The target was phosphoglycerate mutase from Cyanobacterium: MWIVRHGNRHDFVYPEWFNYAEKKYDPPLSEDGIIQAKAVAKRLEKEPIKHIFCSPFLRAIETAYPIAIALNLPIKIESGLGEWHNNDWMETKPLTQYPDNLEKKYLDVINLDYQPQIYPPYPETLEEIYQRTAQTTKILTNYHNPLIVGHSVAIQGMIKALLENEYQPITIPLCSLSKLRYIDDKWQWELKADTSHLSHLPPPIIAH

The starting antibody Fv, numbered sequentially along each chain, was: VH: EVQLVESGGGLIQPGGSLRLSCAASGLTINTYAMSWVRQAPGKGLEWVSVIKASGITKYADSVKGRFTISRDNSKNTLYLQMNSLRAEDTAVYYCARVDGSVLSWGQGTLVTVSS VL: DIQMTQSPSSLSASVGDRVTITCQASQDIVDLLNWYQQKPGKAPKLLIYDASTLQTGVPSRFSGSGSGTDFTFTISSLQPEDIATYYCQQGPSLPFTFGQGTRLEIK

Here is the predicted structure of the unmutated complex.
Amino acid sequence: MWIVRHGNRHDFVYPEWFNYAEKKYDPPLSEDGIIQAKAVAKRLEKEPIKHIFCSPFLRAIETAYPIAIALNLPIKIESGLGEWHNNDWMETKPLTQYPDNLEKKYLDVINLDYQPQIYPPYPETLEEIYQRTAQTTKILTNYHNPLIVGHSVAIQGMIKALLENEYQPITIPLCSLSKLRYIDDKWQWELKADTSHLSHLPPPIIAH
Amino acid sequence: EVQLVESGGGLIQPGGSLRLSCAASGLTINTYAMSWVRQAPGKGLEWVSVIKASGITKYADSVKGRFTISRDNSKNTLYLQMNSLRAEDTAVYYCARVDGSVLSWGQGTLVTVSS
Amino acid sequence: DIQMTQSPSSLSASVGDRVTITCQASQDIVDLLNWYQQKPGKAPKLLIYDASTLQTGVPSRFSGSGSGTDFTFTISSLQPEDIATYYCQQGPSLPFTFGQGTRLEIK
Repeated sequence: MWIVRHGNRHDFVYPEWFNYAEKKYDPPLSEDGIIQAKAVAKRLEKEPIKHIFCSPFLRAIETAYPIAIALNLPIKIESGLGEWHNNDWMETKPLTQYPDNLEKKYLDVINLDYQPQIYPPYPETLEEIYQRTAQTTKILTNYHNPLIVGHSVAIQGMIKALLENEYQPITIPLCSLSKLRYIDDKWQWELKADTSHLSHLPPPIIAH
Repeated sequence: EVQLVESGGGLIQPGGSLRLSCAASGLTINTYAMSWVRQAPGKGLEWVSVIKASGITKYADSVKGRFTISRDNSKNTLYLQMNSLRAEDTAVYYCARVDGSVLSWGQGTLVTVSS
Repeated sequence: DIQMTQSPSSLSASVGDRVTITCQASQDIVDLLNWYQQKPGKAPKLLIYDASTLQTGVPSRFSGSGSGTDFTFTISSLQPEDIATYYCQQGPSLPFTFGQGTRLEIK
């Protein structure tokens, strides 16, 4: 299983975007975020990935897009991979551009016959996101060689579900790549939140 | 680009009232949660109050019933109305924007409560 | 509210020393912990966010690690300009609460 966190966000580079955004909790990638997504796509182009699953949030779809093109695979949108419905960060249930307002180029690579299996509640506690990502992980591990594109807290919950008693929390940088393999009746690390594909790029622009 | 500028601090007697202002530029104040955080001389940071974008407010137990957080969206300004001031309210008061998991701070305004 | 416990409350070290400060959350906060530096008379300055990510312009001698409930802040080689008080802050839940601070001095 390959796991990618989305690239840098437009609203991290231009915080004023929040003042005029229609979908204020669904920012697109920033320009440097798009470059990060292309870098991870290049890294993944020769991997034996057979399925791409992606969060419905625009930043995740935009990260998955160059990967889907490089691998010649459709994207399956799984709502169980969505961002943590934290009501202190997002005071209303987040609305996404997908499906009704998403650009045609992205819709053209999405497998619209795939139906999401897990629908996160709003709001969610930390325990609730861990629970829904565990359920999502259980479903997605039935696929051969899947790639997951998601968000840091949701990915942490997936890693927790895979590793079980061997789980130790890790930091998950923007556009990092993780890989876990099922060996000897358990999931094990092969690659742990690696960013080496980004080492030739400037640090992400984040305006705090 | 984004700036938070506090004003209205000063010297006041116990039992007095003071209103702090935080003028915001480069952001629309009612689209964020906004917070007041204080620091007594030589002490740590203490959360005082928050107003969510929805308008929901919360207060630290030490200030409940005495302090009121509010905003004027037409002036893009956050306020802290402080009533029944006590010596232990002496502090630098910071205005902060809640930006995801982090705080973005102003430079602070000093409130001294002394007889 | 999430309580943050920071240790030590004060620390004295020599220039060039490795300095370590710890922070413990009362509940799981994933990697959503921030570190601030405050110099006398100044507002707090963000150094590290989400446990380990350096803010733009922060020297590489500063680092952070941890996830869950236990977090560490490190200065690999202490410099004279690092005299300050350091605070951790939890990020998952309003109100954002702070550790009590660690006052760092040079011997």

All structures and binding effects were predictions from evaluating computer-modelled interfaces, not measurements.

The predicted affinity of the light P92→Y candidate came out far behind the parent sequence. In CDR-L3, the proline had packed against target W84 and made a backbone hydrogen bond to target N86. With tyrosine, the complex could not be modelled reliably, suggesting too little room for a large ring.

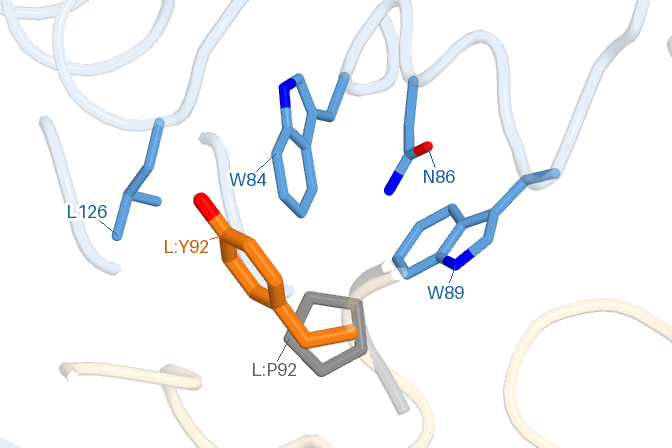
Light P92→Y beside target W84, N86, W89 and L126, with the old side chain gray, the new one orange and the target blue. In every panel, a dashed line is a polar contact in that particular model; the text follows the consensus of the predictions, so the two can differ.

With heavy K52→S + light L32→F, the binder was predicted to bind much worse. Serine in CDR-H2 hydrogen-bonded to target E91 but gave up the lysine's salt bridge to target D88. Phenylalanine in CDR-L1 kept the leucine's contacts with target W89 and V153 but lost W84. Either the missing charge or the bulkier ring could have been responsible.

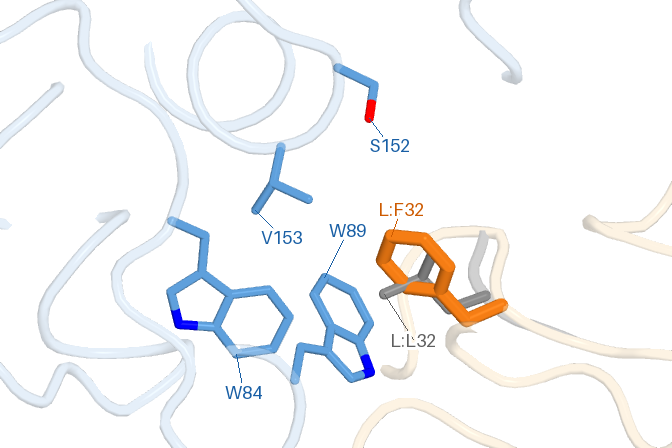
Light L32→F with target W84, W89, S152 and V153.

The modelled complex bearing heavy A33→G + light S52→P was likely looser than that of the parent sequence. Glycine lost the alanine's faint contact with target E91, while proline rested more firmly than serine against target T171. These small shifts did not explain the decline, although both residues can alter loop conformation.

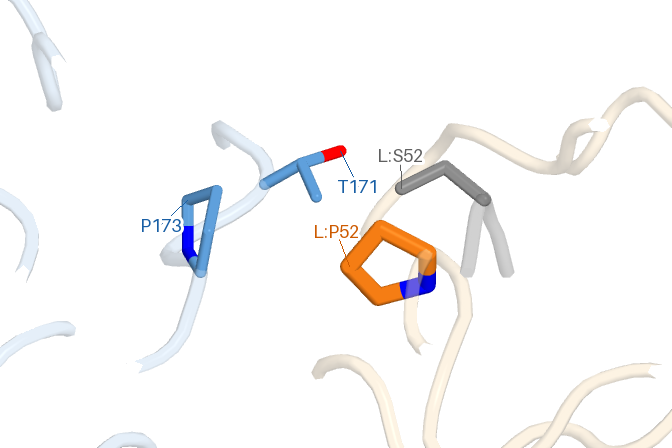
Light S52→P with target T171 and P173.

In computed affinity, heavy G100→D + light Y49→W came out ahead, and this candidate became the parent sequence. The framework tyrosine had packed against target H208, and tryptophan extended that contact to target F12 and I206. In CDR-H3, glycine had only grazed target W89, whereas aspartate also lay loosely against target R9 and F12. Broader nonpolar contact and an acid near an arginine were both plausible contributors.

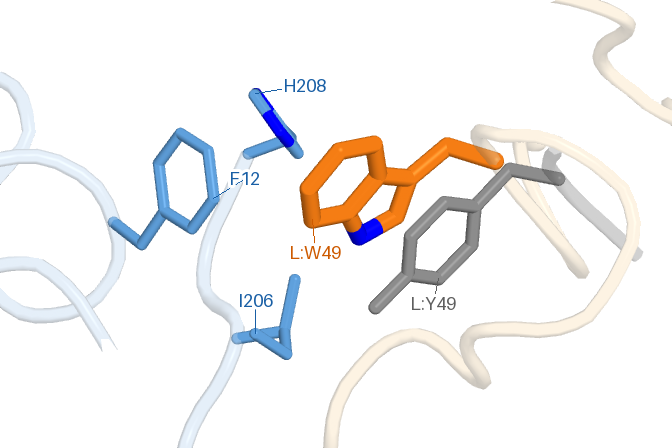
Light Y49→W with target F12, I206 and H208.

Light T56→I + light P92→Y left the binder with far weaker predicted binding. The CDR-L2 threonine had hydrogen-bonded to the backbone of target I206, partly through a hydroxyl that isoleucine lacks. No dependable binding geometry emerged, as with light P92→Y alone, so the isoleucine's own effect remained unknown.

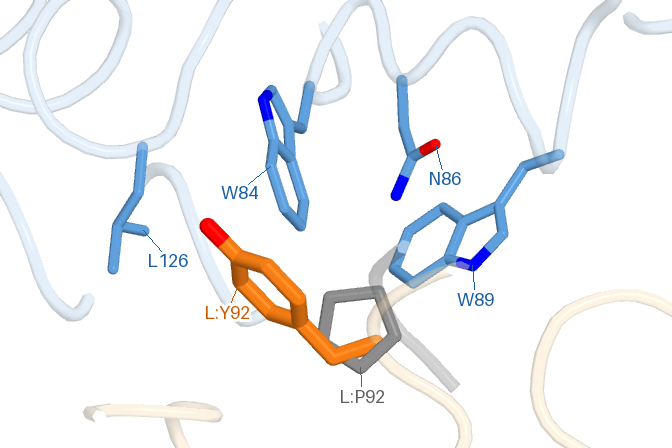
Light P92→Y with target W84, N86, W89 and L126.

With light T53→W + light P92→S, the modelled complex was likely much looser. Tryptophan in CDR-L2 traded the threonine's contact with target I206 for P173, L174 and P204. Serine kept the backbone bond to target N86 but not the packing on W84. The added aromatic surface brought no net benefit, though the loss could not be assigned to either edit.

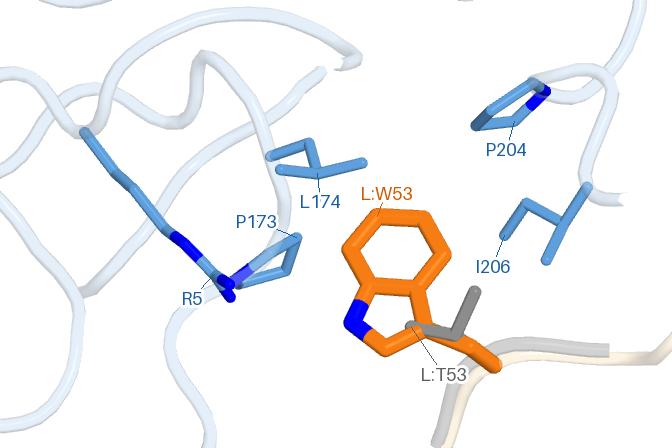
Light T53→W with target R5, P173, L174, P204 and I206.

The predicted affinity of light D28→T fell behind the parent sequence. This CDR-L1 aspartate had packed against target L126 and hydrogen-bonded to target Y130, whereas threonine merely brushed target L126 and P169. The carboxylate was probably better placed to accept a bond from the tyrosine hydroxyl.

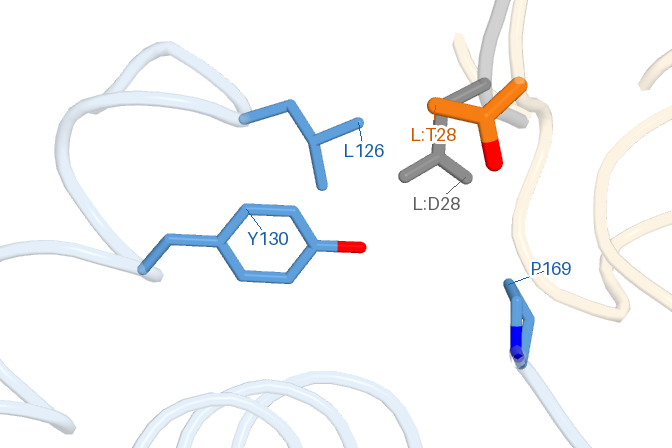
Light D28→T with target L126, Y130 and P169.

As for light L54→I, the binder was expected to bind about as well as before, and the edit was not kept. Both isomers made only marginal contact with target I206, consistent with a peripheral position. Elsewhere, heavy T31 gained a hydrogen bond to target N19, and light W49 lost contact with target H208.

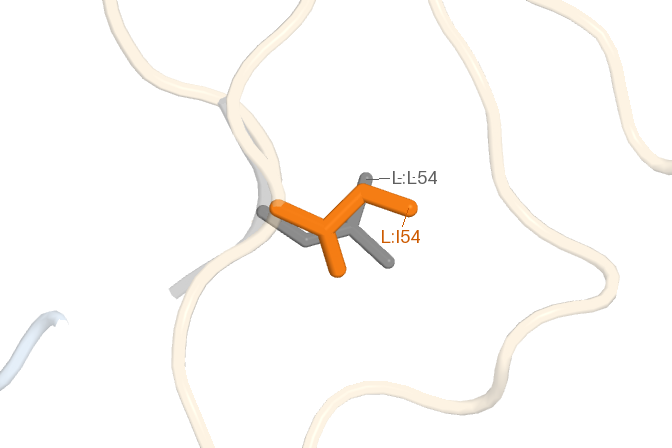
Light L54→I, with no target residue near enough to be drawn.

The complex carrying light V30→N was predicted to be far looser. Valine in CDR-L1 had packed against target L126 and Q156. Asparagine kept Q156, reached target V153 and hydrogen-bonded to Y130, but lost L126, while light L32 lost contact with target W89. The new bond apparently did not repay the cost of placing an amide on a largely nonpolar patch.

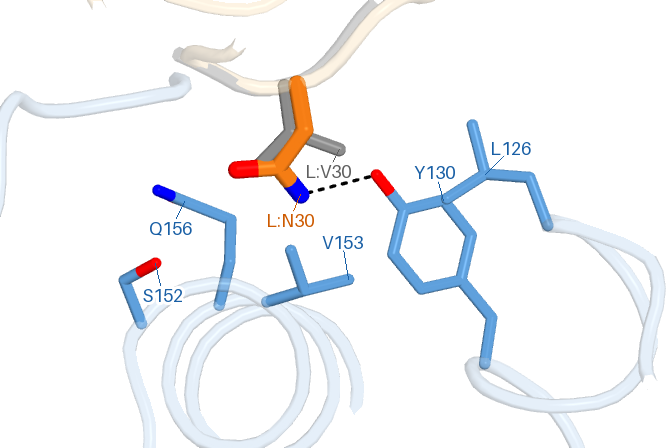
Light V30→N with target L126, Y130, S152, V153 and Q156.

For light L32→I, the computed affinity came out ahead, and the edit entered the parent sequence. Isoleucine packed against target W84 and W89 just as leucine had, so local contacts did not explain the gain. Light D50, however, formed a new salt bridge with target R5, suggesting that the different branching let the light chain settle more favorably.

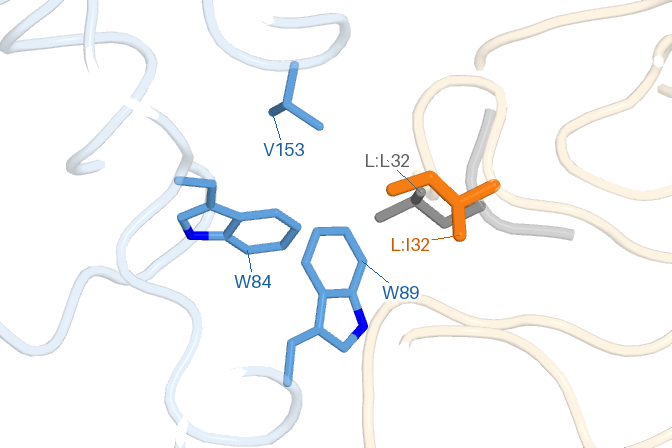
Light L32→I with target W84, W89 and V153.

With heavy L27→F + light D28→E, predicted binding was much worse. Phenylalanine, like leucine, scarcely reached target N19, but neighboring heavy G26 lost its backbone bond to that residue. Glutamate retained the contact with target L126 and the hydrogen bond to Y130. A disturbed CDR-H1 or the longer, more flexible acid might have been responsible, but the contacts did not settle which.

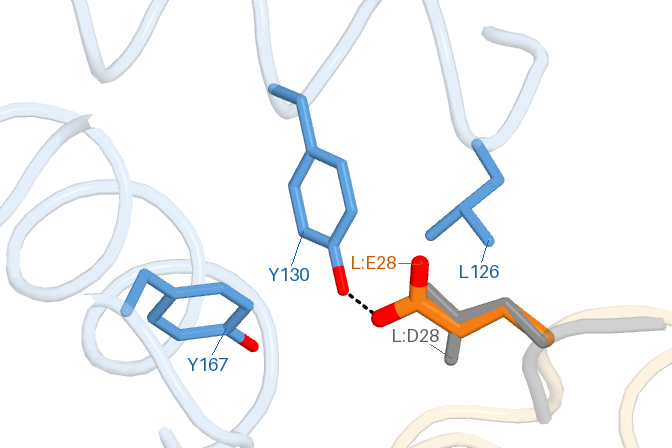
Light D28→E with target L126, Y130 and Y167.

The modelled complex with light W49→Y + light S52→D was likely far looser than that of the parent sequence. Tyrosine kept target F12 and I206 but exchanged L174 for H208, and aspartate pressed against target T171, which serine had only skimmed. Light D50 lost its salt bridge to target R5, and light D31 lost its bond to the backbone of target I172. An extra negative charge near these aspartates may have unsettled them, although the smaller ring could also have contributed.

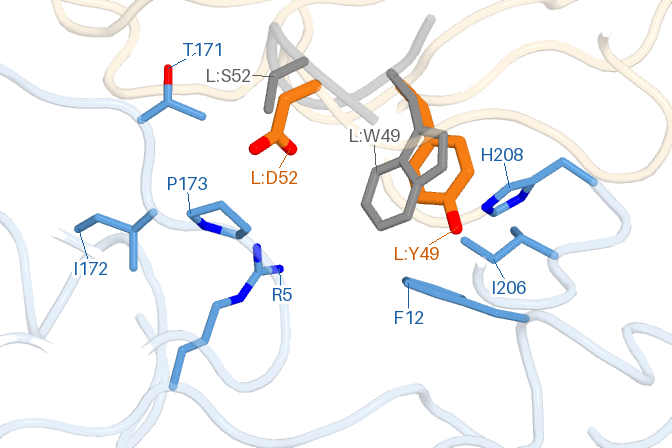
Light W49→Y + light S52→D with target R5, F12, T171, I172, I206 and H208.

The predicted affinity of heavy G26→L came out even, leaving the parent sequence unchanged. This CDR-H1 position bonded to target N19 through its backbone, which leucine did as well as glycine, and the new side chain found no partner. Heavy D99 gained a hydrogen bond to target H208 without evident benefit.

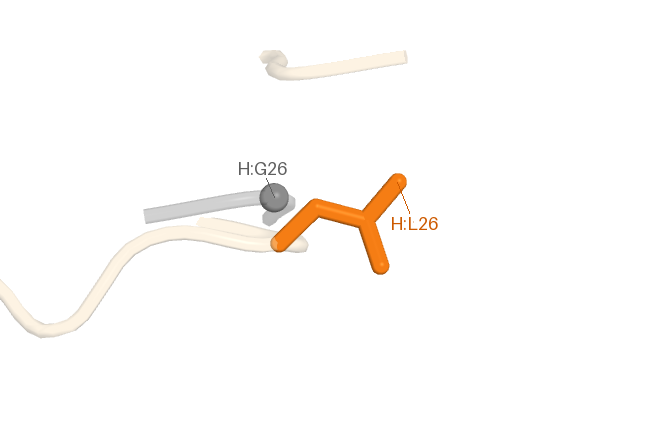
Heavy G26→L, with no target residue close enough to appear.

As for light S93→R + light L94→I, computed binding stayed about the same, and neither edit was retained. Serine had hardly reached target D88, whereas arginine formed a salt bridge with it and hydrogen-bonded to target N87 and the E124 backbone. Isoleucine preserved the leucine's packing and backbone bond at target D88. The cost of desolvating and ordering the arginine may have offset its new bonds.

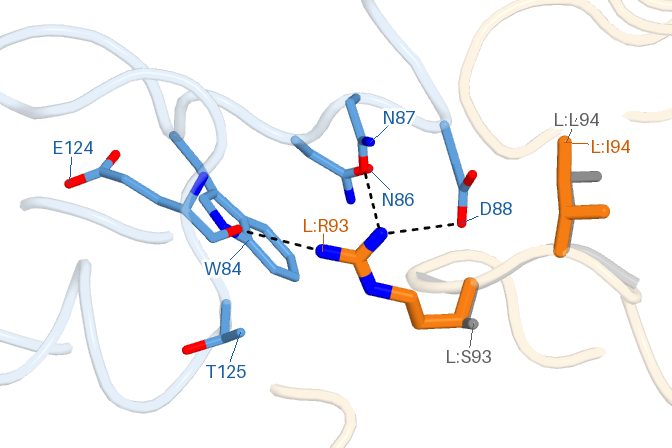
Light S93→R + light L94→I with target N86, N87, D88 and E124.

The complex bearing heavy D99→H + light P92→A was predicted to be tighter, and this candidate became the parent sequence. The CDR-H3 aspartate had lain only loosely against target H208, whereas histidine hydrogen-bonded to target D11 and packed against D11, F12 and F18. An unfavorable approach of heavy D100 to the like-charged target D11 also disappeared. Alanine lost the packing on target W84 but kept the backbone bond to N86, so proline was not indispensable. The contacts pointed toward histidine as the source of the gain, but neither edit was tested alone.

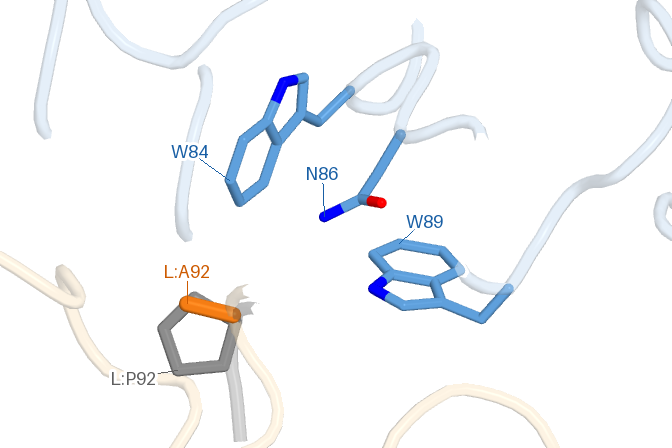
Light P92→A with target W84, N86 and W89.

In predicted affinity, light D31→T + light W49→L came out level with the parent sequence, and the pair was not adopted. Threonine lost the aspartate's hydrogen bond to target S152. Leucine packed against target I206 and H208 in place of the tryptophan's R9, F12 and L174, while light Q55 gained contacts with target A207 and H208. This shift toward the target's C-terminal tail may have compensated for the losses.

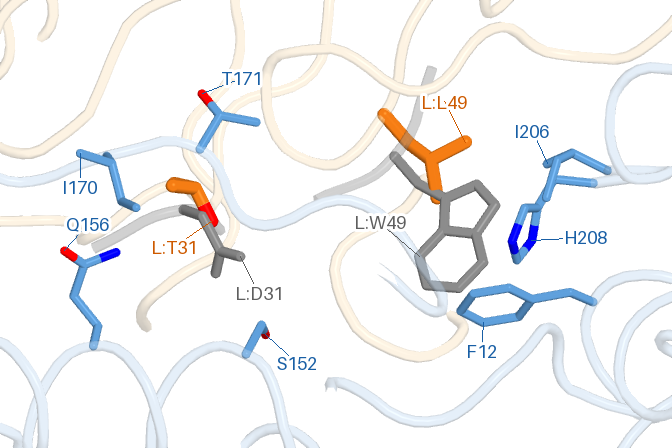
Light D31→T + light W49→L with target F12, S152, Q156, I206 and H208.

The best design carried heavy D99→H + heavy G100→D + light L32→I + light Y49→W + light P92→A. It was predicted to bind far better than the starting Fv, with a confidently modelled interface.

Its sequence was: VH: EVQLVESGGGLIQPGGSLRLSCAASGLTINTYAMSWVRQAPGKGLEWVSVIKASGITKYADSVKGRFTISRDNSKNTLYLQMNSLRAEDTAVYYCARVHDSVLSWGQGTLVTVSS VL: DIQMTQSPSSLSASVGDRVTITCQASQDIVDILNWYQQKPGKAPKLLIWDASTLQTGVPSRFSGSGSGTDFTFTISSLQPEDIATYYCQQGASLPFTFGQGTRLEIK

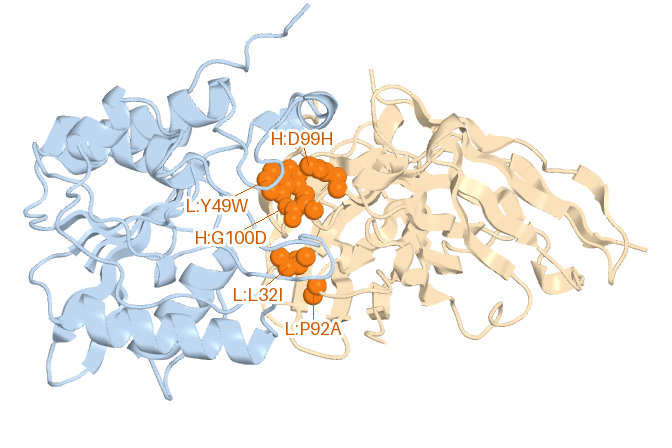
The whole final complex, with the target pale blue, the binder pale orange and the side chains that differ from the start as orange spheres.

Overall, the predictions favored a binder that covered target F12 and complemented the charges around it. Heavy H99 bonded to target D11, heavy D100 formed a salt bridge with target R9 in the final model, and light W49 packed against R9, F12 and L174, although leucine was tolerated there alongside light D31→T. In CDR-L1, the predictions favored aspartate at position 28 for target Y130, a small nonpolar residue at 30 for target L126, and isoleucine over leucine at 32. Salt bridges from light D50 to target R5 and heavy K52 to target D88 also featured in the best design. CDR-L3 held target N86, D88 and W89 largely through its backbone, with a compact residue at 92.

The clearest predicted liabilities were tyrosine at light 92, asparagine at light 30 and threonine at light 28. Proline or aspartate at light 52, tryptophan at light 53, phenylalanine at light 32, glutamate at light 28 and loss of heavy K52 were suspect, but appeared only in paired edits. Extra hydrogen bonds or surface contact did not by themselves raise predicted affinity.